# Design review: an antibody Fv against a clostridial PTS subunit IIB

The binder, an antibody Fv, covered a mixed surface on the PTS sugar transporter subunit IIB from Clostridia. A charged loop ran through the middle of the site and led into a short strand, with a helix on either side.

Target sequence: MAKRYTILCACGSSIATSTMVAAKLNDLLQKNNIEATIKKTTYGELDKEVKQLNPDLILSSTNLKEDFGVPCLNALPYLTGVGRAQLDQQILDILKELDK

Starting design: VH: QVQLQQSDAELVKPGASVKISCKASGYTKDNYNIHWVKQKPEQGLEWIGYIRIYDGNAKYNEKFKGKATLTADKSSSTAYMQLNSLTSEDSAVYFCKMQHYEYWGQGTTLTVSS VL: DIVMTQSQKFMSTSLGNRVSVTCKASQNILNNLAWFQQKPGQSPKTLIYSASNRESGVPDRFTGSGSGTDFTLTINNVQSEDLAEYFCQQYVLAPYTFGGGTKLEIK

This is the structural model for those sequences.
Amino acid sequence: MAKRYTILCACGSSIATSTMVAAKLNDLLQKNNIEATIKKTTYGELDKEVKQLNPDLILSSTNLKEDFGVPCLNALPYLTGVGRAQLDQQILDILKELDK
Amino acid sequence: QVQLQQSDAELVKPGASVKISCKASGYTKDNYNIHWVKQKPEQGLEWIGYIRIYDGNAKYNEKFKGKATLTADKSSSTAYMQLNSLTSEDSAVYFCKMQHYEYWGQGTTLTVSS
Amino acid sequence: DIVMTQSQKFMSTSLGNRVSVTCKASQNILNNLAWFQQKPGQSPKTLIYSASNRESGVPDRFTGSGSGTDFTLTINNVQSEDLAEYFCQQYVLAPYTFGGGTKLEIK
């Protein structure tokens, strides 16, 4: 069985931002045949969501100072298009490391 | 106001084990990581691993698996690192720090002497 | 493992000067980089996170720049209290490796 991941996409108050991040993430995962549950959330709900879901990765639309005990990346490249390939590769590297 | 207080310096013989503590105070959240870092005199810093206080889940640098064991007591906000089978190569200052880059403990000097 | 390289191990400067400490990552780490200051006999202190975000209480003469693989800590108007060793660390992929350090001496 391939490992199924849980990934949170976090934004401030605008769901449009987390929706775009989630869409780009889903495209990457499909291209690489990776199964994941993607849940959109807000910064204010992150502590609660991490405790409830124990996610494998958090993508945020801004820099988060807190360490939730989960890898957390700034997904701004998915919004701007600049550095997207590097972000894609970083996500893949993290998921690969978690599969060990 | 957040403070990480580490246990006192240790002088031990080769082959022994030691348990270093790191107590957090002034932090209101119960879901955070304590990272452990090794610094030998005149050398760089090495990341040992972290432990998630909430559930005791730990992750290790492969180099330190078998040498270090990380544990935590959520109720006392204290993290522990046990170092086993000590040799002179384990003589160092050991730091705890909260999260990736927030607060550092004062360091615990470990001296392994024959 | 991601190797963090600080090519200058020692730097010497005078009060009031501008100095730049560099850090290179062996692969793209985006902006997942922190800078620490360690004064003699003390524990490290965080200066910069996310490559360019200054930690609370850090003087604005300390600035971080760069992304990807090349990063710089710039100290403007160097003060005597800046005598320290400076380390970078990546925190994107475990093991979370440090650079070898750069010792700054004030003449």

All structures and binding effects described here were computed, not measured. Residues are numbered sequentially along each chain, without an antibody numbering scheme.

In the starting design, the heavy chain met the target's first helix around Lys51 and its central loop from Lys65 to Asp67. The light chain reached target Asn63 and Lys65 and lay along the second helix, from Gln86 to Glu97.

## The Lys51 helix and the ends of the central loop

The first mutant changed heavy-chain asparagine 31 to isoleucine, in CDR-H1, and was predicted to improve binding. The asparagine had rested only on target Lys51, whereas isoleucine also reached Asp47, Val50 and Phe68. A branched nonpolar side chain probably suited this partly hydrophobic patch. Although the hydrogen bond from heavy-chain His35 to target Asp67 was among the losses elsewhere, the mutation was carried forward.

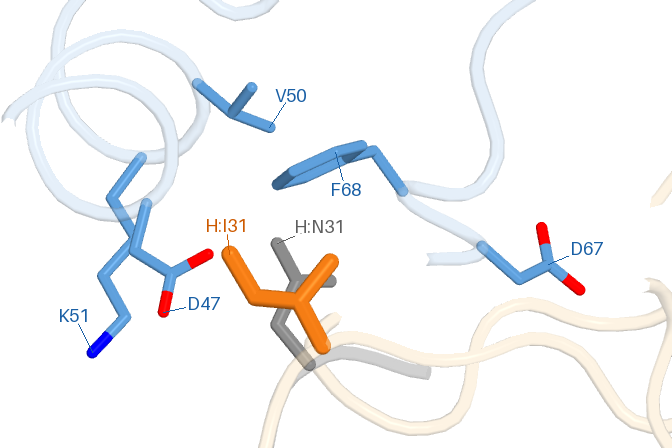
Heavy-chain asparagine 31 to isoleucine beside target Asp47, Val50, Lys51 and Phe68, with the old side chain gray, the new one orange and the target's residues blue. Each close-up shows one of several predicted models, with close polar atoms joined by dashes; the text follows the consensus of the predictions, so the two can differ.

Changing heavy-chain arginine 52 to threonine together with light-chain asparagine 53 to tyrosine was predicted to impair binding. Threonine stayed against target Gly69 but lacked the arginine's hydrogen bond to Asn54. Tyrosine only grazed target Asn63, which now hydrogen-bonded to light-chain Ser50 in place of the asparagine. Either loss could have mattered, and neither mutation was kept.

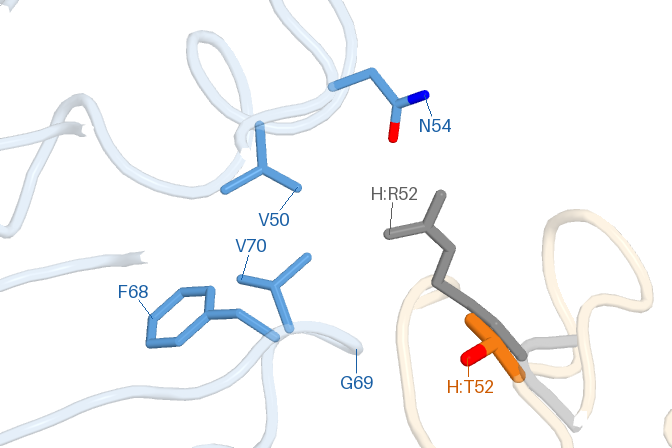
Heavy-chain arginine 52 to threonine near target Asn54 and Gly69.

A light-chain mutant combined glutamine 27 to phenylalanine, asparagine 28 to valine, leucine 30 to valine and serine 50 to lysine. It was predicted to impair binding and was dropped. Phenylalanine settled against target Asp93, the valines kept their predecessors' partners, and lysine bonded to the backbone of target Cys72. Light-chain Asn53 lost its bond to target Asn63, but the contacts otherwise offered little explanation.

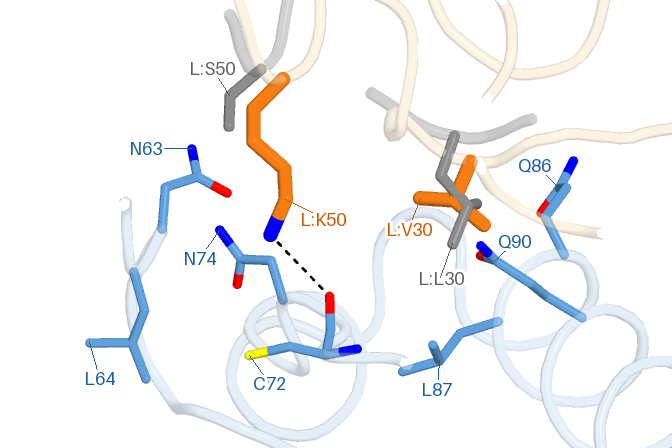
Light-chain leucine 30 to valine and serine 50 to lysine, with target Asn63, Cys72, Gln86, Leu87 and Gln90.

In the heavy chain, isoleucine 31 to valine, asparagine 33 to valine, tyrosine 54 to phenylalanine and asparagine 57 to arginine were together predicted to improve binding. Heavy-chain Val31 gave up target Val50, but the new phenylalanine covered Val50 and Lys51, where tyrosine had only skimmed Lys51. Heavy-chain Val33 stayed on target Asp67, and the long arginine reached Asn54 from a previously idle position.

Heavy-chain His35 also regained its bond to target Asp67, and heavy-chain Tyr50 bonded to the backbone of target Gly69. The heavy-chain loops may have fitted better as a group, though no single mutation could be credited. This became the best design so far.

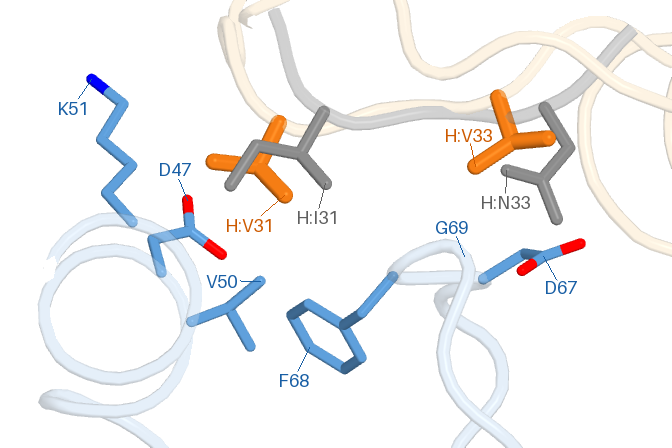
Heavy-chain isoleucine 31 to valine and asparagine 33 to valine, with target Asp47, Lys51, Asp67 and Phe68.

Light-chain serine 52 to threonine left predicted binding about the same and was not adopted. Neither side chain made lasting contact from this CDR-L2 position. Elsewhere, a salt bridge between heavy-chain Lys59 and target Glu97 disappeared at no evident cost.

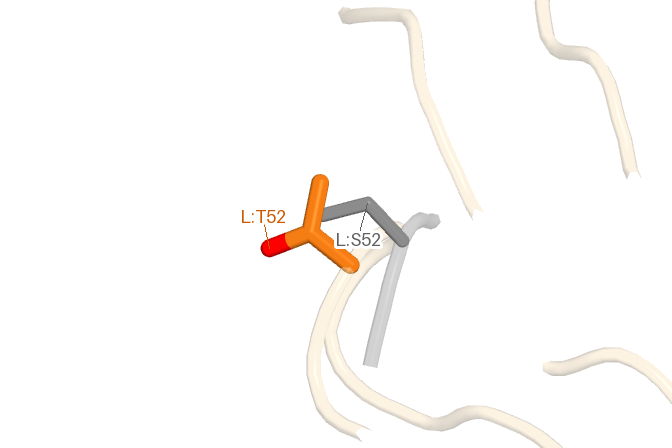
Light-chain serine 52 to threonine, with no target residue near enough to draw.

## Asp67, Gly69 and the Gln90 helix

A large impairment of binding was predicted when heavy-chain valine 33 to isoleucine and arginine 52 to lysine were combined with light-chain valine 92 to serine and leucine 93 to threonine. The original heavy-chain pair had engaged target Asp67, Asn54 and Gly69, and the light-chain pair Gln90, Ile94 and Glu97. Lysine may have been a poor substitute for arginine's forked hydrogen-bonding group, but the mutant could not be placed reliably, so the cause stayed open. It was set aside.

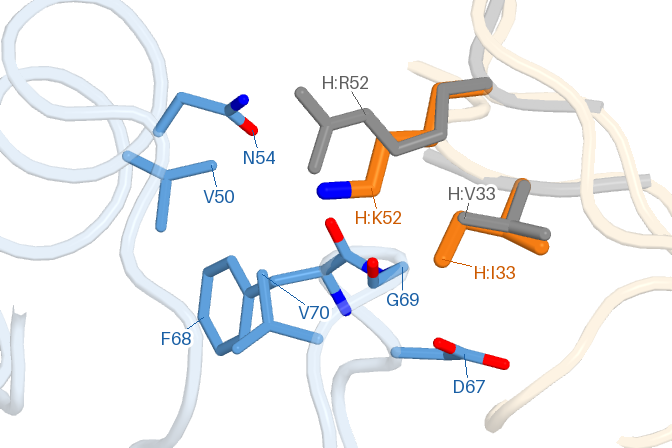
Heavy-chain arginine 52 to lysine and valine 33 to isoleucine, laid onto the earlier design's pose near target Asn54, Asp67 and Gly69.

Heavy-chain tyrosine 50 to arginine, lysine 59 to arginine and tyrosine 101 to threonine, with light-chain asparagine 28 to aspartate, made little difference to predicted binding. Heavy-chain Arg50 preserved the backbone bond to target Gly69. The other heavy-chain mutations gave up the salt bridge to target Glu97 and a backbone bond to Lys65, while the backbone of light-chain Asp28 gained a bond to target Gln90. Gains and losses may have cancelled, and the best design so far stood.

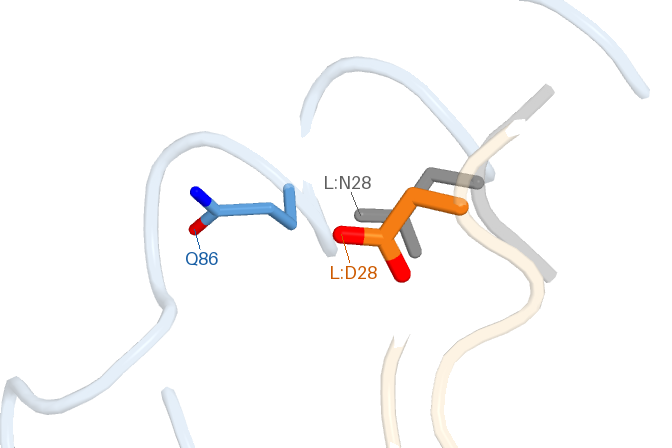
Light-chain asparagine 28 to aspartate beside target Gln86.

The next mutant carried heavy-chain valine 33 to asparagine, arginine 57 to glutamate and glutamine 99 to arginine, plus light-chain valine 92 to leucine, and was predicted to impair binding greatly. Asparagine added a hydrogen bond to target Asp67, but heavy-chain positions 99 and 100 lost their bonds to that residue. Glutamate let go of target Asn54, and leucine made only glancing contact where valine had sat against Gln90. The cost may have been spread across these sites, and nothing was retained.

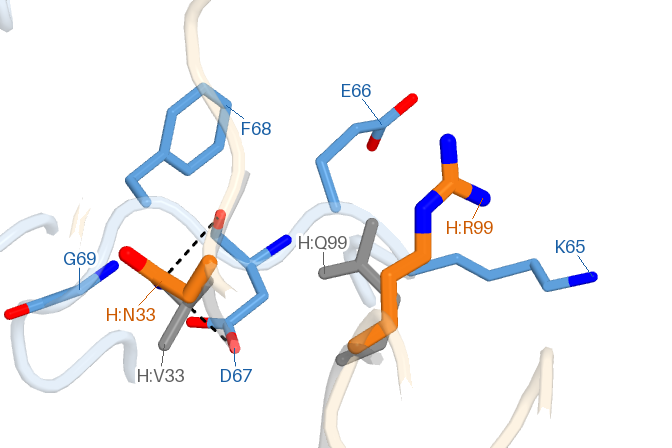
Heavy-chain glutamine 99 to arginine and valine 33 to asparagine along target Lys65 to Gly69.

Pairing heavy-chain histidine 100 to threonine with light-chain leucine 93 to arginine was predicted to improve binding. In CDR-H3, histidine had hydrogen-bonded to target Asp67. Threonine bonded to that residue's backbone and leaned on Glu66, taking over contacts from heavy-chain Gln99.

In CDR-L3, leucine had lain against target Ile94 and Glu97. Arginine kept Ile94 and added a salt bridge to Asp93 and a hydrogen bond to Gln90. Its nonpolar stem and charged tip plausibly matched this partly acidic helix face, although neither mutation was tested alone. Both were carried forward.

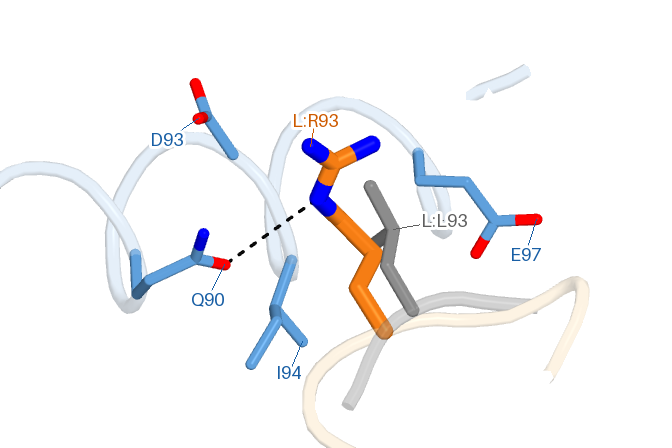
Light-chain leucine 93 to arginine, with target Gln90, Asp93, Ile94 and Glu97.

Heavy-chain histidine 35 to leucine with light-chain leucine 30 to methionine was predicted to impair binding severely, and the pair was discarded. Histidine had hydrogen-bonded to target Asp67, which a leucine side chain cannot do. Light-chain Leu30 had nestled among target Leu73, Gln86, Leu87 and Gln90. No dependable model of the complex emerged to show what replaced these contacts.

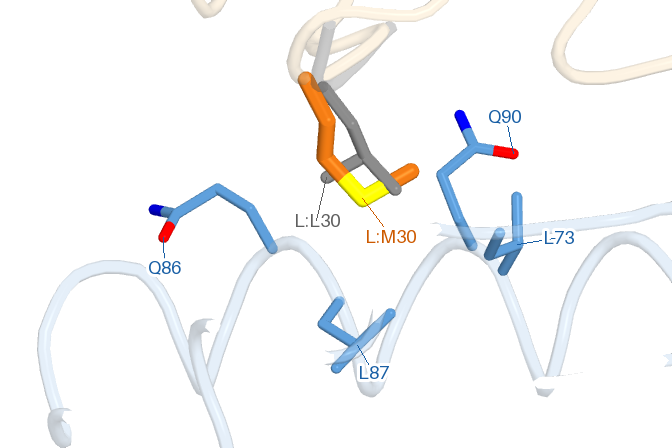
Light-chain leucine 30 to methionine, laid onto the earlier design's pose among target Leu73, Gln86, Leu87 and Gln90.

Predicted binding was essentially unchanged by heavy-chain glutamine 99 to glycine. Contact with target Asp67 faded, while heavy-chain Val31 regained target Phe68. The glutamine side chain apparently contributed little in this background, but it stayed in the design.

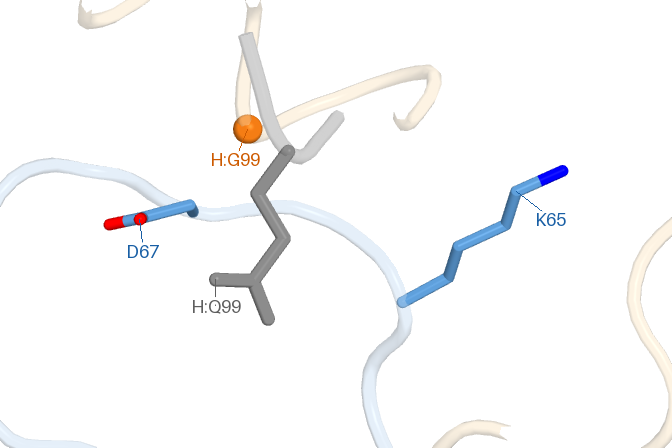
Heavy-chain glutamine 99 to glycine near target Lys65 and Asp67.

Light-chain valine 92 to isoleucine was also predicted to be neutral and was not kept. The larger side chain held target Gln90 and extended to Leu73, suggesting room for an extra carbon but little reward for it.

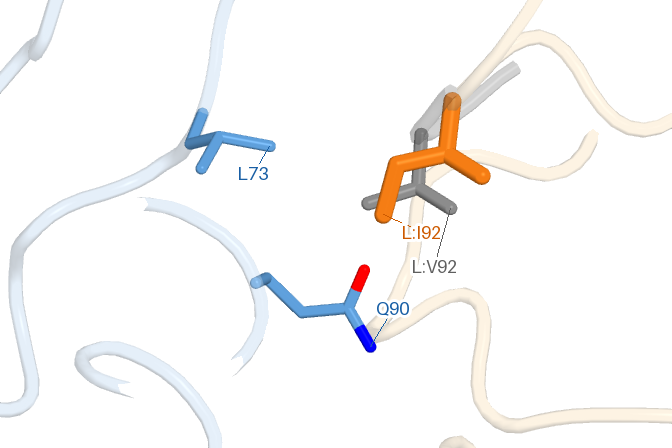
Light-chain valine 92 to isoleucine beside target Leu73 and Gln90.

## The Cys72 strand and the surfaces around it

Heavy-chain valine 33 to threonine and threonine 100 to asparagine, with light-chain asparagine 32 to methionine and tyrosine 49 to tryptophan, were predicted to impair binding. Heavy-chain Thr33 bonded to target Asp67 but lost Phe68 and Gly69. Methionine touched target Leu73, and the framework tryptophan added Asn63. Meanwhile, bonds to the target backbone vanished at Asp67, Cys72 and Gly69, the last as heavy-chain Arg52 switched to target Phe68. The new packing may not have repaid those losses, and the mutant was dropped.

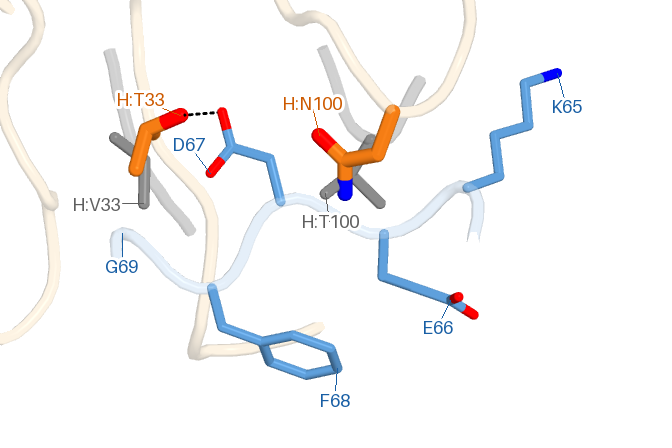
Heavy-chain threonine 100 to asparagine and valine 33 to threonine along target Lys65 to Gly69.

For heavy-chain arginine 57 to tyrosine with light-chain leucine 30 to glutamate, the prediction was greatly impaired binding. The mutations removed the arginine beside target Asn54 and put a charge where leucine had met target Leu73 and Leu87. Burying a carboxylate there would probably be costly, but the mutant's placement was too uncertain to confirm this. Neither mutation was retained.

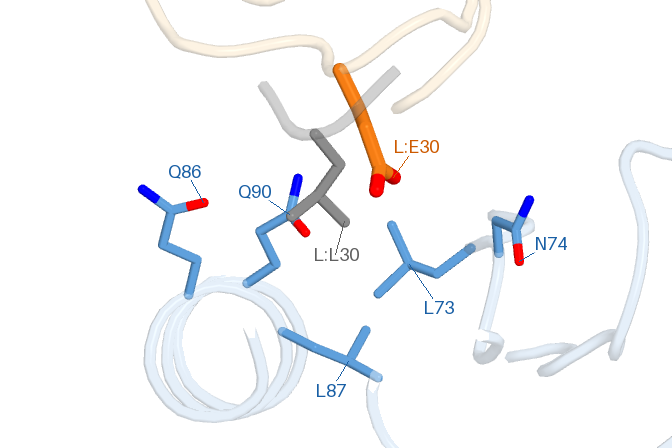
Light-chain leucine 30 to glutamate, laid onto the earlier design's pose near target Leu73, Gln86, Leu87 and Gln90.

Heavy-chain arginine 52 to phenylalanine and light-chain arginine 93 to isoleucine were jointly predicted to impair binding sharply. Phenylalanine lost the bonds to target Asn54 and Gly69 and merely brushed Val50 and Phe68. Isoleucine lay on target Ile94 and Glu97, without the Asp93 salt bridge or the Gln90 bond. Nonpolar contact seemed unable to replace these polar links, and both arginines stayed.

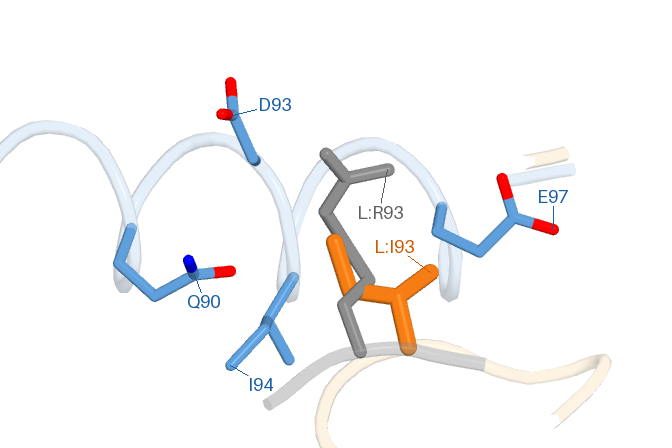
Light-chain arginine 93 to isoleucine, with target Gln90, Asp93, Ile94 and Glu97.

Light-chain asparagine 53 to arginine and glutamate 55 to isoleucine left predicted binding about level and were not adopted. A hydrogen bond to target Asn63 and a salt bridge to Lys65 both dwindled to faint contact. These CDR-L2 interactions seemed dispensable, perhaps because water competed for them.

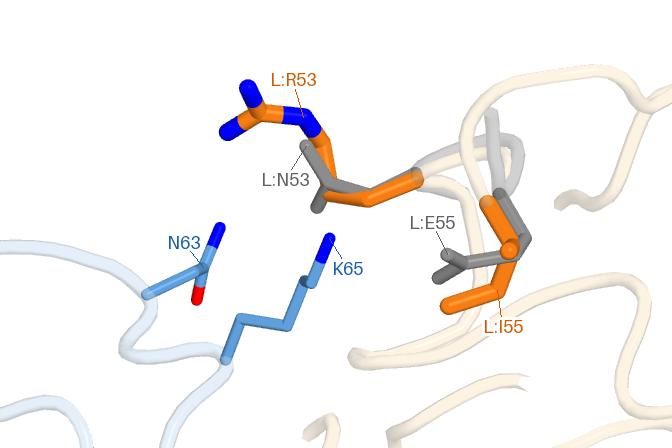
Light-chain asparagine 53 to arginine and glutamate 55 to isoleucine near target Asn63 and Lys65.

## The whole interface

The best design overall differed from the start by heavy-chain Val31, Val33, Phe54, Arg57 and Thr100 and light-chain Arg93. It was predicted to bind far better than the starting design, with a confidently modelled interface.

Final design: VH: QVQLQQSDAELVKPGASVKISCKASGYTKDVYVIHWVKQKPEQGLEWIGYIRIFDGRAKYNEKFKGKATLTADKSSSTAYMQLNSLTSEDSAVYFCKMQTYEYWGQGTTLTVSS VL: DIVMTQSQKFMSTSLGNRVSVTCKASQNILNNLAWFQQKPGQSPKTLIYSASNRESGVPDRFTGSGSGTDFTLTINNVQSEDLAEYFCQQYVRAPYTFGGGTKLEIK

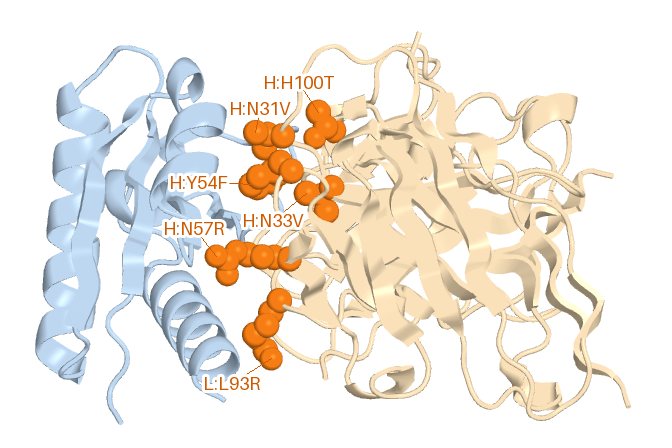
The final complex, with the target pale blue, the binder pale orange and the side chains that differ from the start as orange spheres.

The predictions favored polar anchors flanked by nonpolar packing. Heavy-chain Arg52 bonded to target Asn54 and the Gly69 backbone, heavy-chain His35 and Thr100 held target Asp67, and light-chain Arg93 paired with target Asp93 and Gln90. Around them, the favored side chains were small branched hydrophobes at heavy-chain 31 and 33, phenylalanine at heavy-chain 54 over target Val50 and Lys51, arginine at heavy-chain 57, and leucine at light-chain 30 against target Leu73 and Leu87. Of the gains, only isoleucine at heavy-chain 31 was isolated, so the other preferences rested on combinations.

Heavy-chain 99 and light-chain 52 and 55 tolerated the substitutions tried, and light-chain 92 accepted isoleucine. By contrast, every mutant that replaced heavy-chain Val33, His35, Arg52 or Arg57, or light-chain Leu30 or Arg93, was predicted to bind less well. The predictions therefore favored keeping those residues, avoiding charge against the target's leucine patch, and not trading the polar anchors for hydrophobic bulk.